Client: The target is a DjlA N-terminal domain-containing protein from Candidatus Marinimicrobia: MLIKYERAEDAFLAVAWAIVVADRVGSALERNFMHADVKSIALFNDYTEEEYSNMVGAMYMKANQTFLDESGVLIDERVLEMIAAVNDCLNSEDCLEVYRMAVGIACVDELCKEEIELLALLQSGLNIGETDAIEAHKEFKYMI

The starting minibinder is: NDKETLKELRQLKEEILDLIQEFMKGEAEMSPEEAMELAEEIKEELKKMYEEASNEAIKALIKVIIAIIWILEVFLESL

Backbone model:
Amino acid sequence: MLIKYERAEDAFLAVAWAIVVADRVGSALERNFMHADVKSIALFNDYTEEEYSNMVGAMYMKANQTFLDESGVLIDERVLEMIAAVNDCLNSEDCLEVYRMAVGIACVDELCKEEIELLALLQSGLNIGETDAIEAHKEFKYMI
Amino acid sequence: NDKETLKELRQLKEEILDLIQEFMKGEAEMSPEEAMELAEEIKEELKKMYEEASNEAIKALIKVIIAIIWILEVFLESL
Repeated sequence: MLIKYERAEDAFLAVAWAIVVADRVGSALERNFMHADVKSIALFNDYTEEEYSNMVGAMYMKANQTFLDESGVLIDERVLEMIAAVNDCLNSEDCLEVYRMAVGIACVDELCKEEIELLALLQSGLNIGETDAIEAHKEFKYMI
Repeated sequence: NDKETLKELRQLKEEILDLIQEFMKGEAEMSPEEAMELAEEIKEELKKMYEEASNEAIKALIKVIIAIIWILEVFLESL
């Protein structure tokens, strides 16, 4: 299946969704972060709350059908295709910004192995340099 | 052979992920300083393997493991 994002908004929401579902538990804190704190990103400033909520809902429906198996688990090959599509959609500055967003979502509560691995896949696939990755992680204190 | 190498790399990935969780839970038996030294040694060996590898799946997995090691190192520096 060919995955392609037409707008940066779609790429950002796809990454946010992937982090939220990575641990299969999906904490209320992470979902609240996606609905409130992701909306505050400059890319989403001009959308009304209703428009943004509709964008998030549409992304959830499409992503759940595309990237989850019957058990609700992320399909490894599809995640790699999603990351490649995000990289194709975003310039390098936005790739860094989406990575910073992903770190922020992952660090809202206890960081699990699935989220750590997904952050590593994002760093590799979006070509995030080590210095930029350090700065993104130092911005957030890990919940333990 | 490449199949065996992939298996060993996947096991290494899981061991590093386990180590990160041990430090996050305060259960690690290795000191942060010992873990940092080990992480640097593993990263250097992986870089050599990456340069010598011709298999794209091996090269891709090595890059992922190096990124996971970087996350470990950032966490260790915060302790």

How does it sit?

Consultant: Binder helix 1 lays L17 and I20 against target I116, while K13 and D18 form salt bridges with target E117 and K113. Helix 3 runs past target A120, I134, H137 and Y142. Throughout, residues numbered above 100 are the target's and the rest the binder's. All structures and binding effects here are computed, and only experiments could confirm them.

Client: The first candidate has E14P, L17A and D18K. E14 grazes K113, L17 contacts K113 and I116, and D18 pairs with K113.

Consultant: Predicted affinity falls sharply, with no reliable pose. Proline may disrupt the helix, alanine remove packing, and lysine repel K113, but their effects can't be separated.

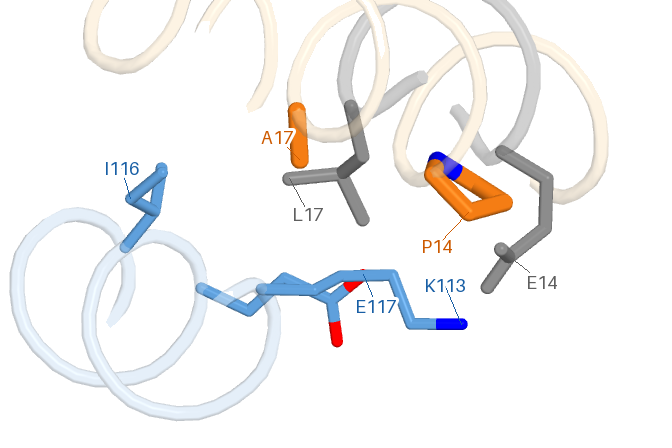
L17A and E14P near K113, I116 and E117, with old side chains gray, new ones orange and target residues blue. These views use one predicted model apiece and draw its polar contacts as dashes; the description keeps to bonds found in a majority of the models.

Client: What about E14L, Q21L and W70R? E14 and Q21 lie by K113, and W70 against E130.

Consultant: Predicted binding is reduced. The pose is uncertain, so contacts can't explain why.

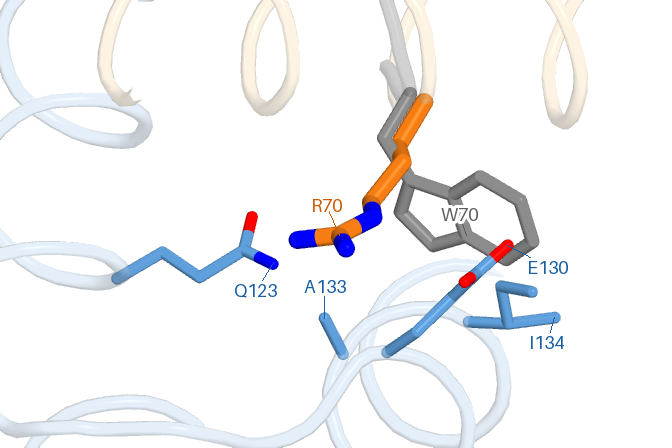
W70R beside target Q123, E130, A133 and I134.

Client: And E77M, where the glutamate brushes K138?

Consultant: Predicted binding is unchanged. Methionine only skims I134, apparently trading one marginal contact for another. The start remains the working design.

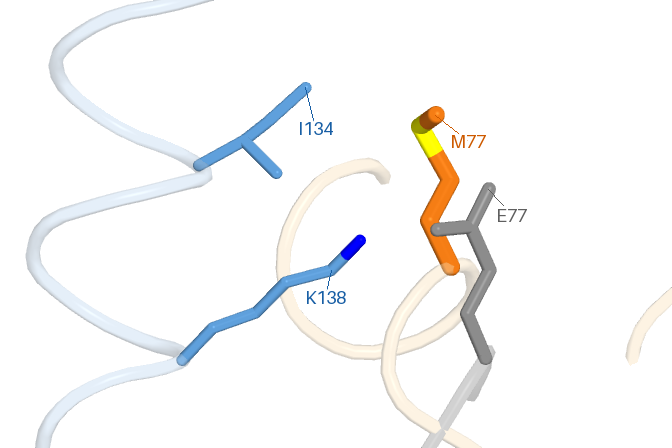
E77M with target I134 and K138.

Client: Next are L17I, M24Q and K63N. L17 contacts K113 and I116, M24 rests on L111, and K63 grazes S124.

Consultant: Predicted affinity rises, and this becomes the working design. I17 also reaches E117, N63 stays peripheral, and Q24 adds E110 and a hydrogen bond to L111's backbone. That bond may help anchor the loop, though no substitution is isolated.

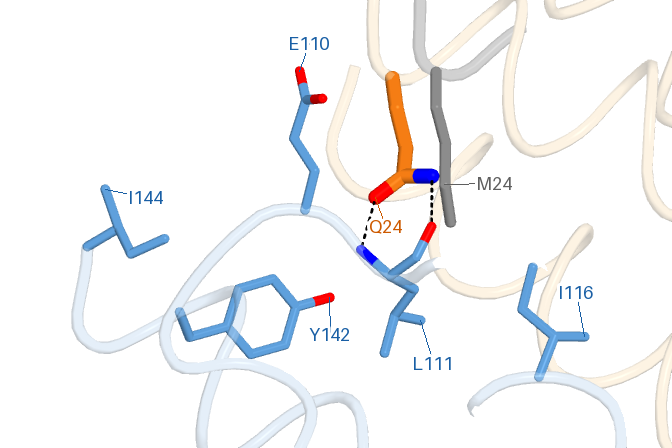
M24Q near target E110 and L111.

Client: How about E14L, I17F and V74L? E14 now pairs with K113, I17 meets K113, I116 and E117, and V74 meets I134 and H137.

Consultant: The predicted effect is strongly negative, without a dependable pose. Larger side chains may crowd positions 17 and 74.

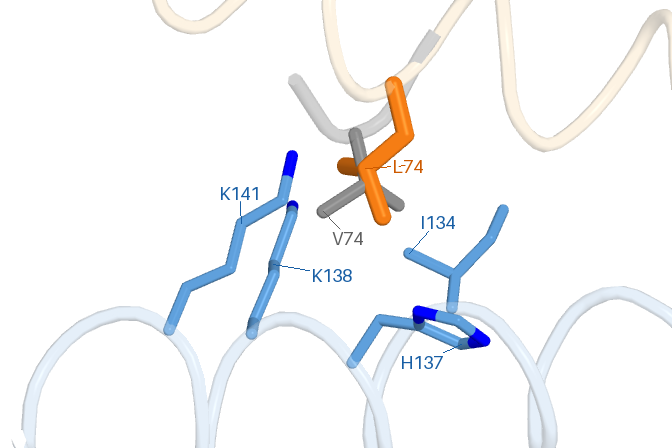
V74L among target I134, H137 and K138.

Client: And I16L, I20T and Q24M? I16 has no lasting contact, I20 touches I116, and Q24 holds E110 and L111.

Consultant: Predicted affinity holds level, so none is kept. T20 still touches I116. M24 retains L111 without the hydrogen bond, suggesting that bond is dispensable.

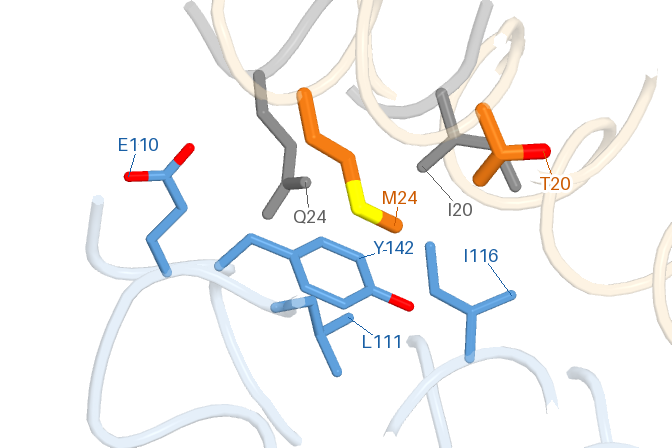
Q24M and I20T near target E110, L111 and I116.

Client: What does I17D alone do, against K113, I116 and E117?

Consultant: It is predicted to diminish binding greatly, and no convincing pose emerges. Aspartate probably sacrifices nonpolar packing while placing negative charge beside E117.

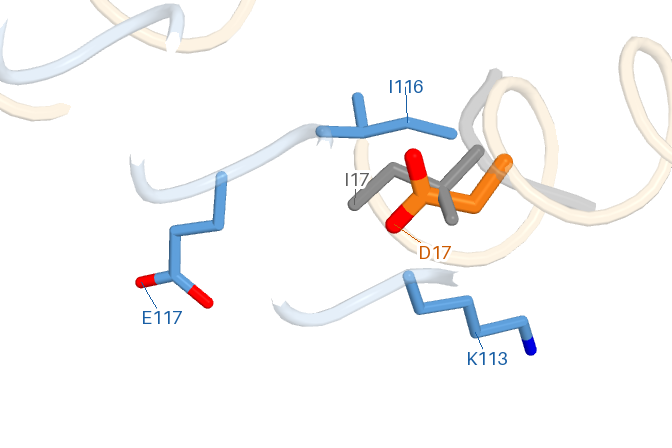
I17D facing target K113, I116 and E117.

Client: And K13H, at the salt bridge to E117?

Consultant: Predicted affinity falls steeply, leaving the pose unresolved. Histidine is shorter and mostly neutral, so it likely can't replace lysine's charge pairing.

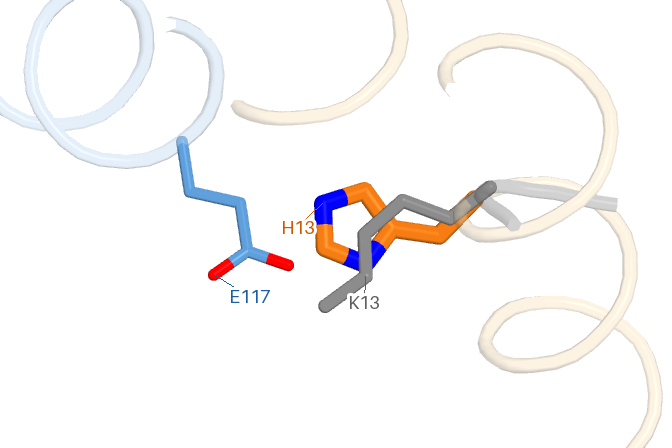
K13H opposite target E117.

Client: Consider Q21V, L38M and E52K. Q21 skims L111, C112, K113 and I116; the others, on helix 2, lack stable target contacts.

Consultant: Predicted binding is improved, and all three carry forward. V21 settles against K113, perhaps suiting lysine's hydrocarbon stem. M38 and K52 remain off the interface, though they could contribute indirectly.

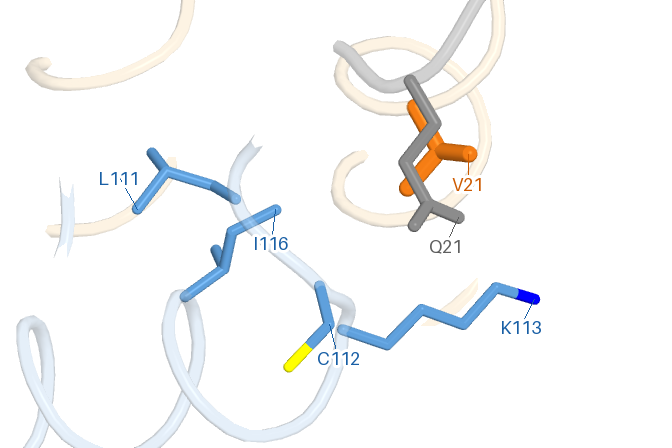
Q21V beside target L111, C112, K113 and I116.

Client: What about W70N? The tryptophan now covers Q123, G129, E130 and A133.

Consultant: It is predicted to boost binding greatly and joins the working design. N70 hydrogen-bonds to E130 and contacts I134, while V74 gains K138. A smaller residue may let helix 3 seat better.

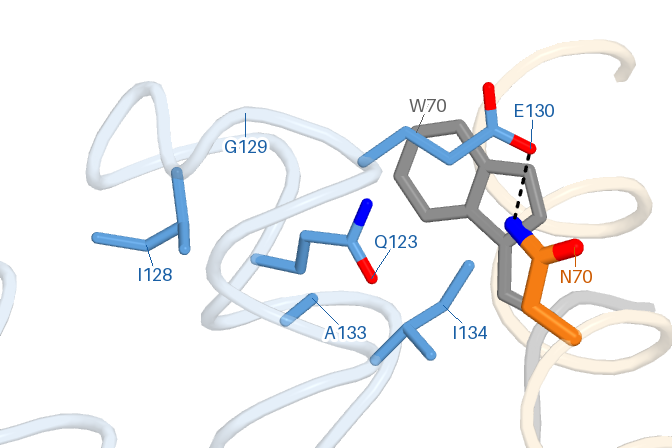
W70N among target Q123, E130, A133 and I134.

Client: Then I17V, I20T and K43Y? I17 contacts K113 and I116, I20 touches I116, and helix 2's K43 pairs with E130.

Consultant: The predicted effect is neutral, so the working design stays. V17 and T20 keep those contacts, Y43 hydrogen-bonds to E130, and K47 pairs with it. These gains may offset losing K13's salt bridge.

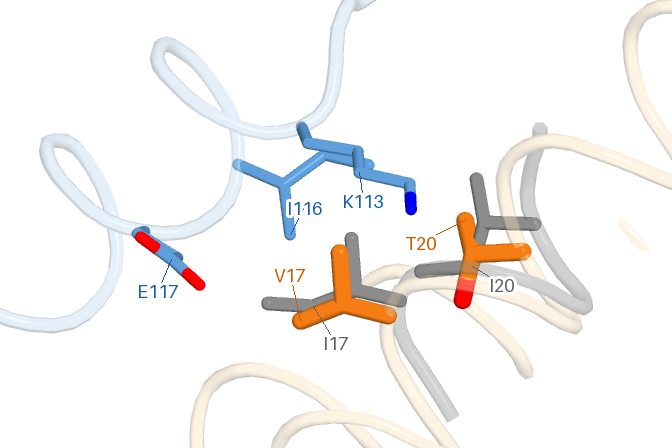
I17V and I20T against target K113, I116 and E117.

Client: And K13Y, V64F and V74L? K13 pairs with E117, V64 grazes A120, L121 and S124, and V74 contacts I134, H137 and K138.

Consultant: Predicted binding is severely reduced, with no trustworthy pose. Lost charge or added bulk could be responsible. V74L has now appeared in two large losses, but never alone.

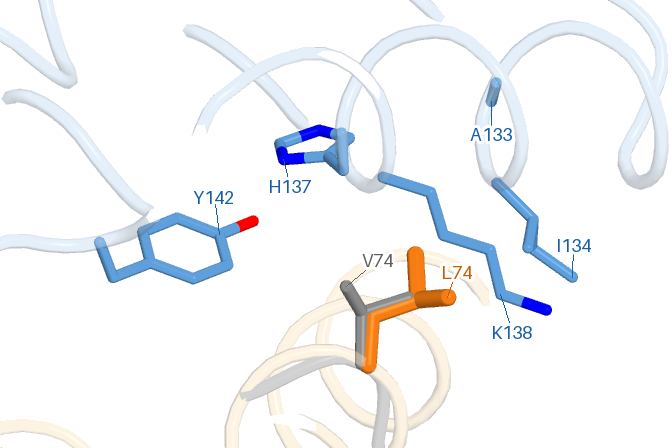
V74L laid onto the earlier design's pose, near target I134, H137 and K138.

Client: How about I17L, Q24M and N70L? I17 meets K113 and I116, Q24 meets E110 and L111, and N70 meets E130 and I134.

Consultant: Predicted binding is unchanged, as is the working design. L17 keeps its partners, M24 keeps L111, and L70 contacts E130, A133 and I134. Shedding tryptophan's bulk may therefore matter more than asparagine's hydrogen bond.

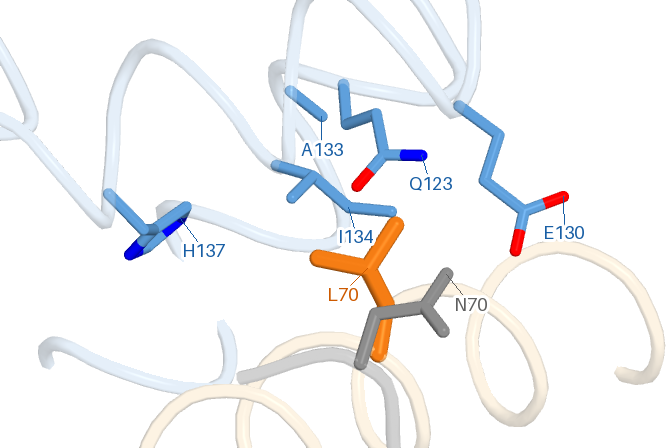
N70L beside target E130, A133 and I134.

Client: And Q24F, N70H and F75L? Q24 and N70 hydrogen-bond to L111 and E130 respectively; F75 leans on Y142.

Consultant: Predicted affinity is about the same, and nothing carries forward. F24 spreads to Y142 and M143, H70 preserves the E130 bond, and L75 adds I144. These positions seem accommodating.

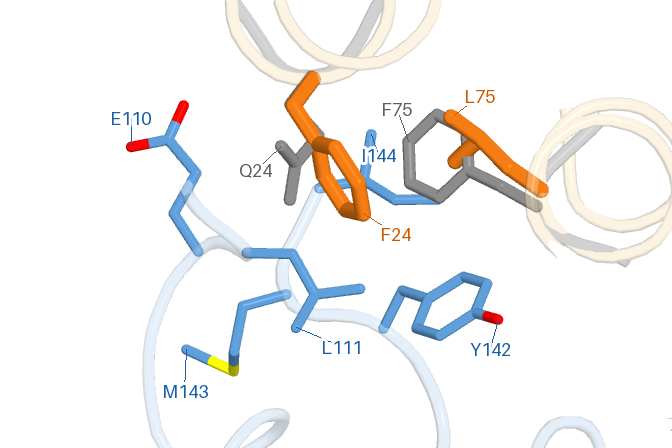
Q24F and F75L near target L111, Y142, M143 and I144.

Client: What of I17L, I66D and F75L? I17 contacts K113 and I116, I66 brushes E130, and F75 touches Y142.

Consultant: The predicted effect is neutral, so they aren't adopted. Both leucines preserve the packing, and L75 adds I144. D66 approaches the like-charged E130, but may be too peripheral to cost much.

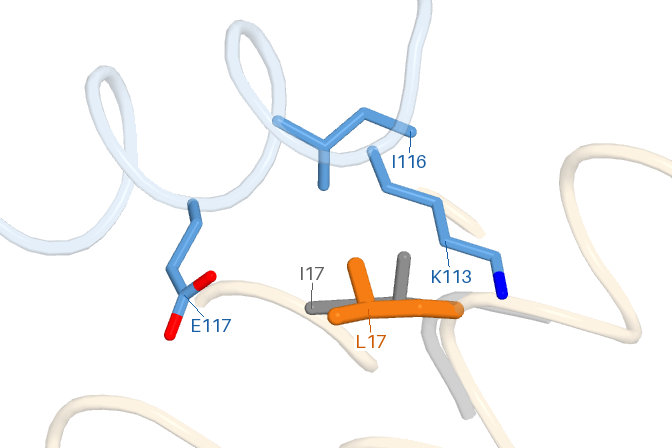
I17L with target K113, I116 and E117.

Client: Another candidate has K43R, I71L and E77F. K43 pairs with E130, I71 rests on H137, and E77 now pairs with K138.

Consultant: Predicted affinity falls sharply. R43 and L71 keep their partners, but F77 meets K138 without a salt bridge, and N70 loses its hydrogen bond and I134 contact. Since E77M was tolerated earlier, leucine's different branching may be shifting helix 3, though the cause isn't isolated.

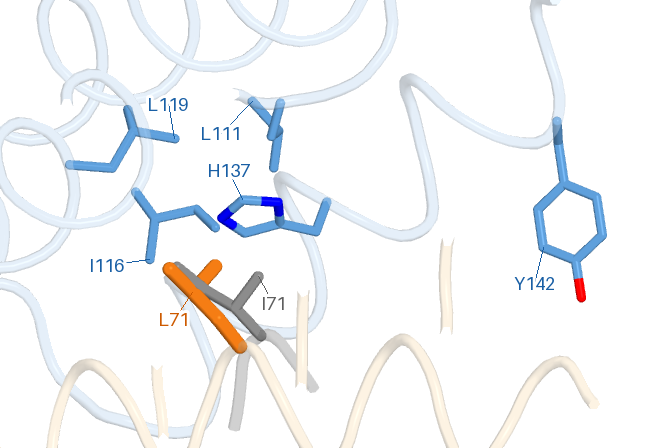
I71L among target I116, L119, H137 and Y142.

Client: And K43L, I66V and A67G? K43 pairs with E130, I66 grazes it, and A67 sits on A120.

Consultant: The predicted effect is negative. L43 leaves the target, although V66 and K47 engage E130, and G67 only skims A120 and Q123. Glycine may weaken both the packing and the helix.

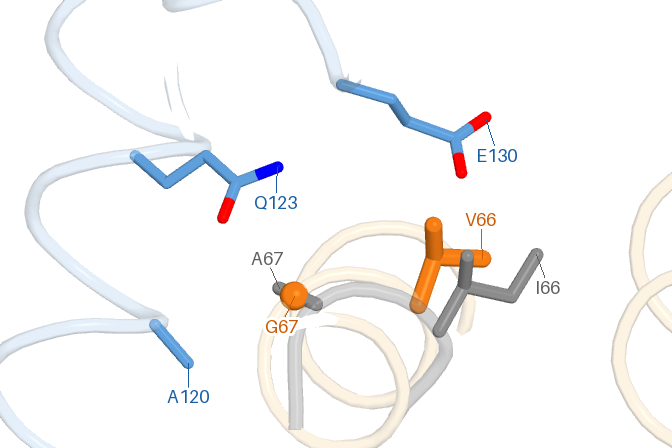
A67G and I66V near target A120, Q123 and E130.

Client: What about K13A, D18E and Q24K? K13 pairs with E117, D18 with K113, and Q24 bonds to L111's backbone.

Consultant: Together they are predicted to diminish binding greatly. E18 keeps its salt bridge, A13 loses contact, and K24 packs without the hydrogen bond. Given K13H and the tolerance at 24, losing K13 is the likeliest cause.

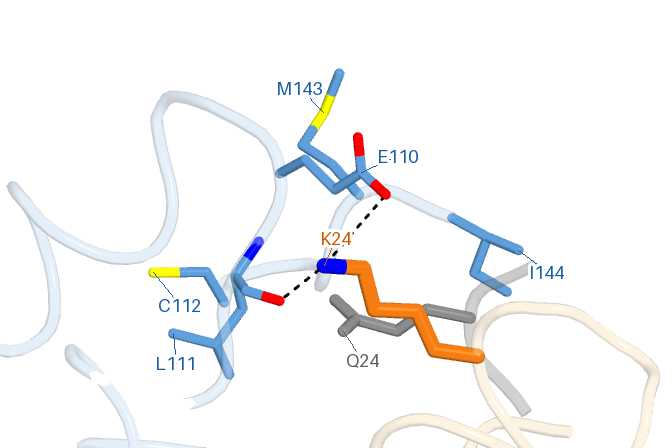
Q24K beside target E110 and L111.

Client: Which design is best overall?

Consultant: The one carrying L17I, Q21V, M24Q, L38M, E52K, K63N and W70N. Its modelled interface is confident, and its predicted binding is far better than the start's: NDKETLKELRQLKEEIIDLIVEFQKGEAEMSPEEAMEMAEEIKEELKKMYEKASNEAIKALINVIIAIINILEVFLESL

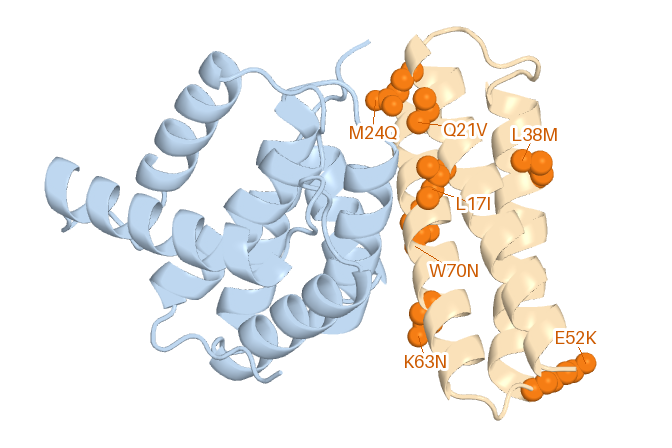
The final complex, with the target pale blue, the binder pale orange and side chains differing from the start as orange spheres.

Client: So what does this target want from a binder?

Consultant: On helix 1, the predictions favor lysine at 13 facing target E117, an acid at 18 facing K113, and isoleucine, leucine or valine at 17 against I116. Valine at 21 may help. On helix 3, they favor something smaller than tryptophan at 70, with asparagine the clearest gain, and support keeping the nonpolar A67, I71 and V74 against target A120, H137 and I134. K43 and E77 supply salt bridges that seem replaceable, while 20, 24 and 75 allow some variety.

They argue against aspartate at 17 and against replacing K13. Less certainly, because these came in combinations, they disfavor proline or glycine in the contact helices, bulky aromatics at 17 or 64, and leucine at 71 or 74.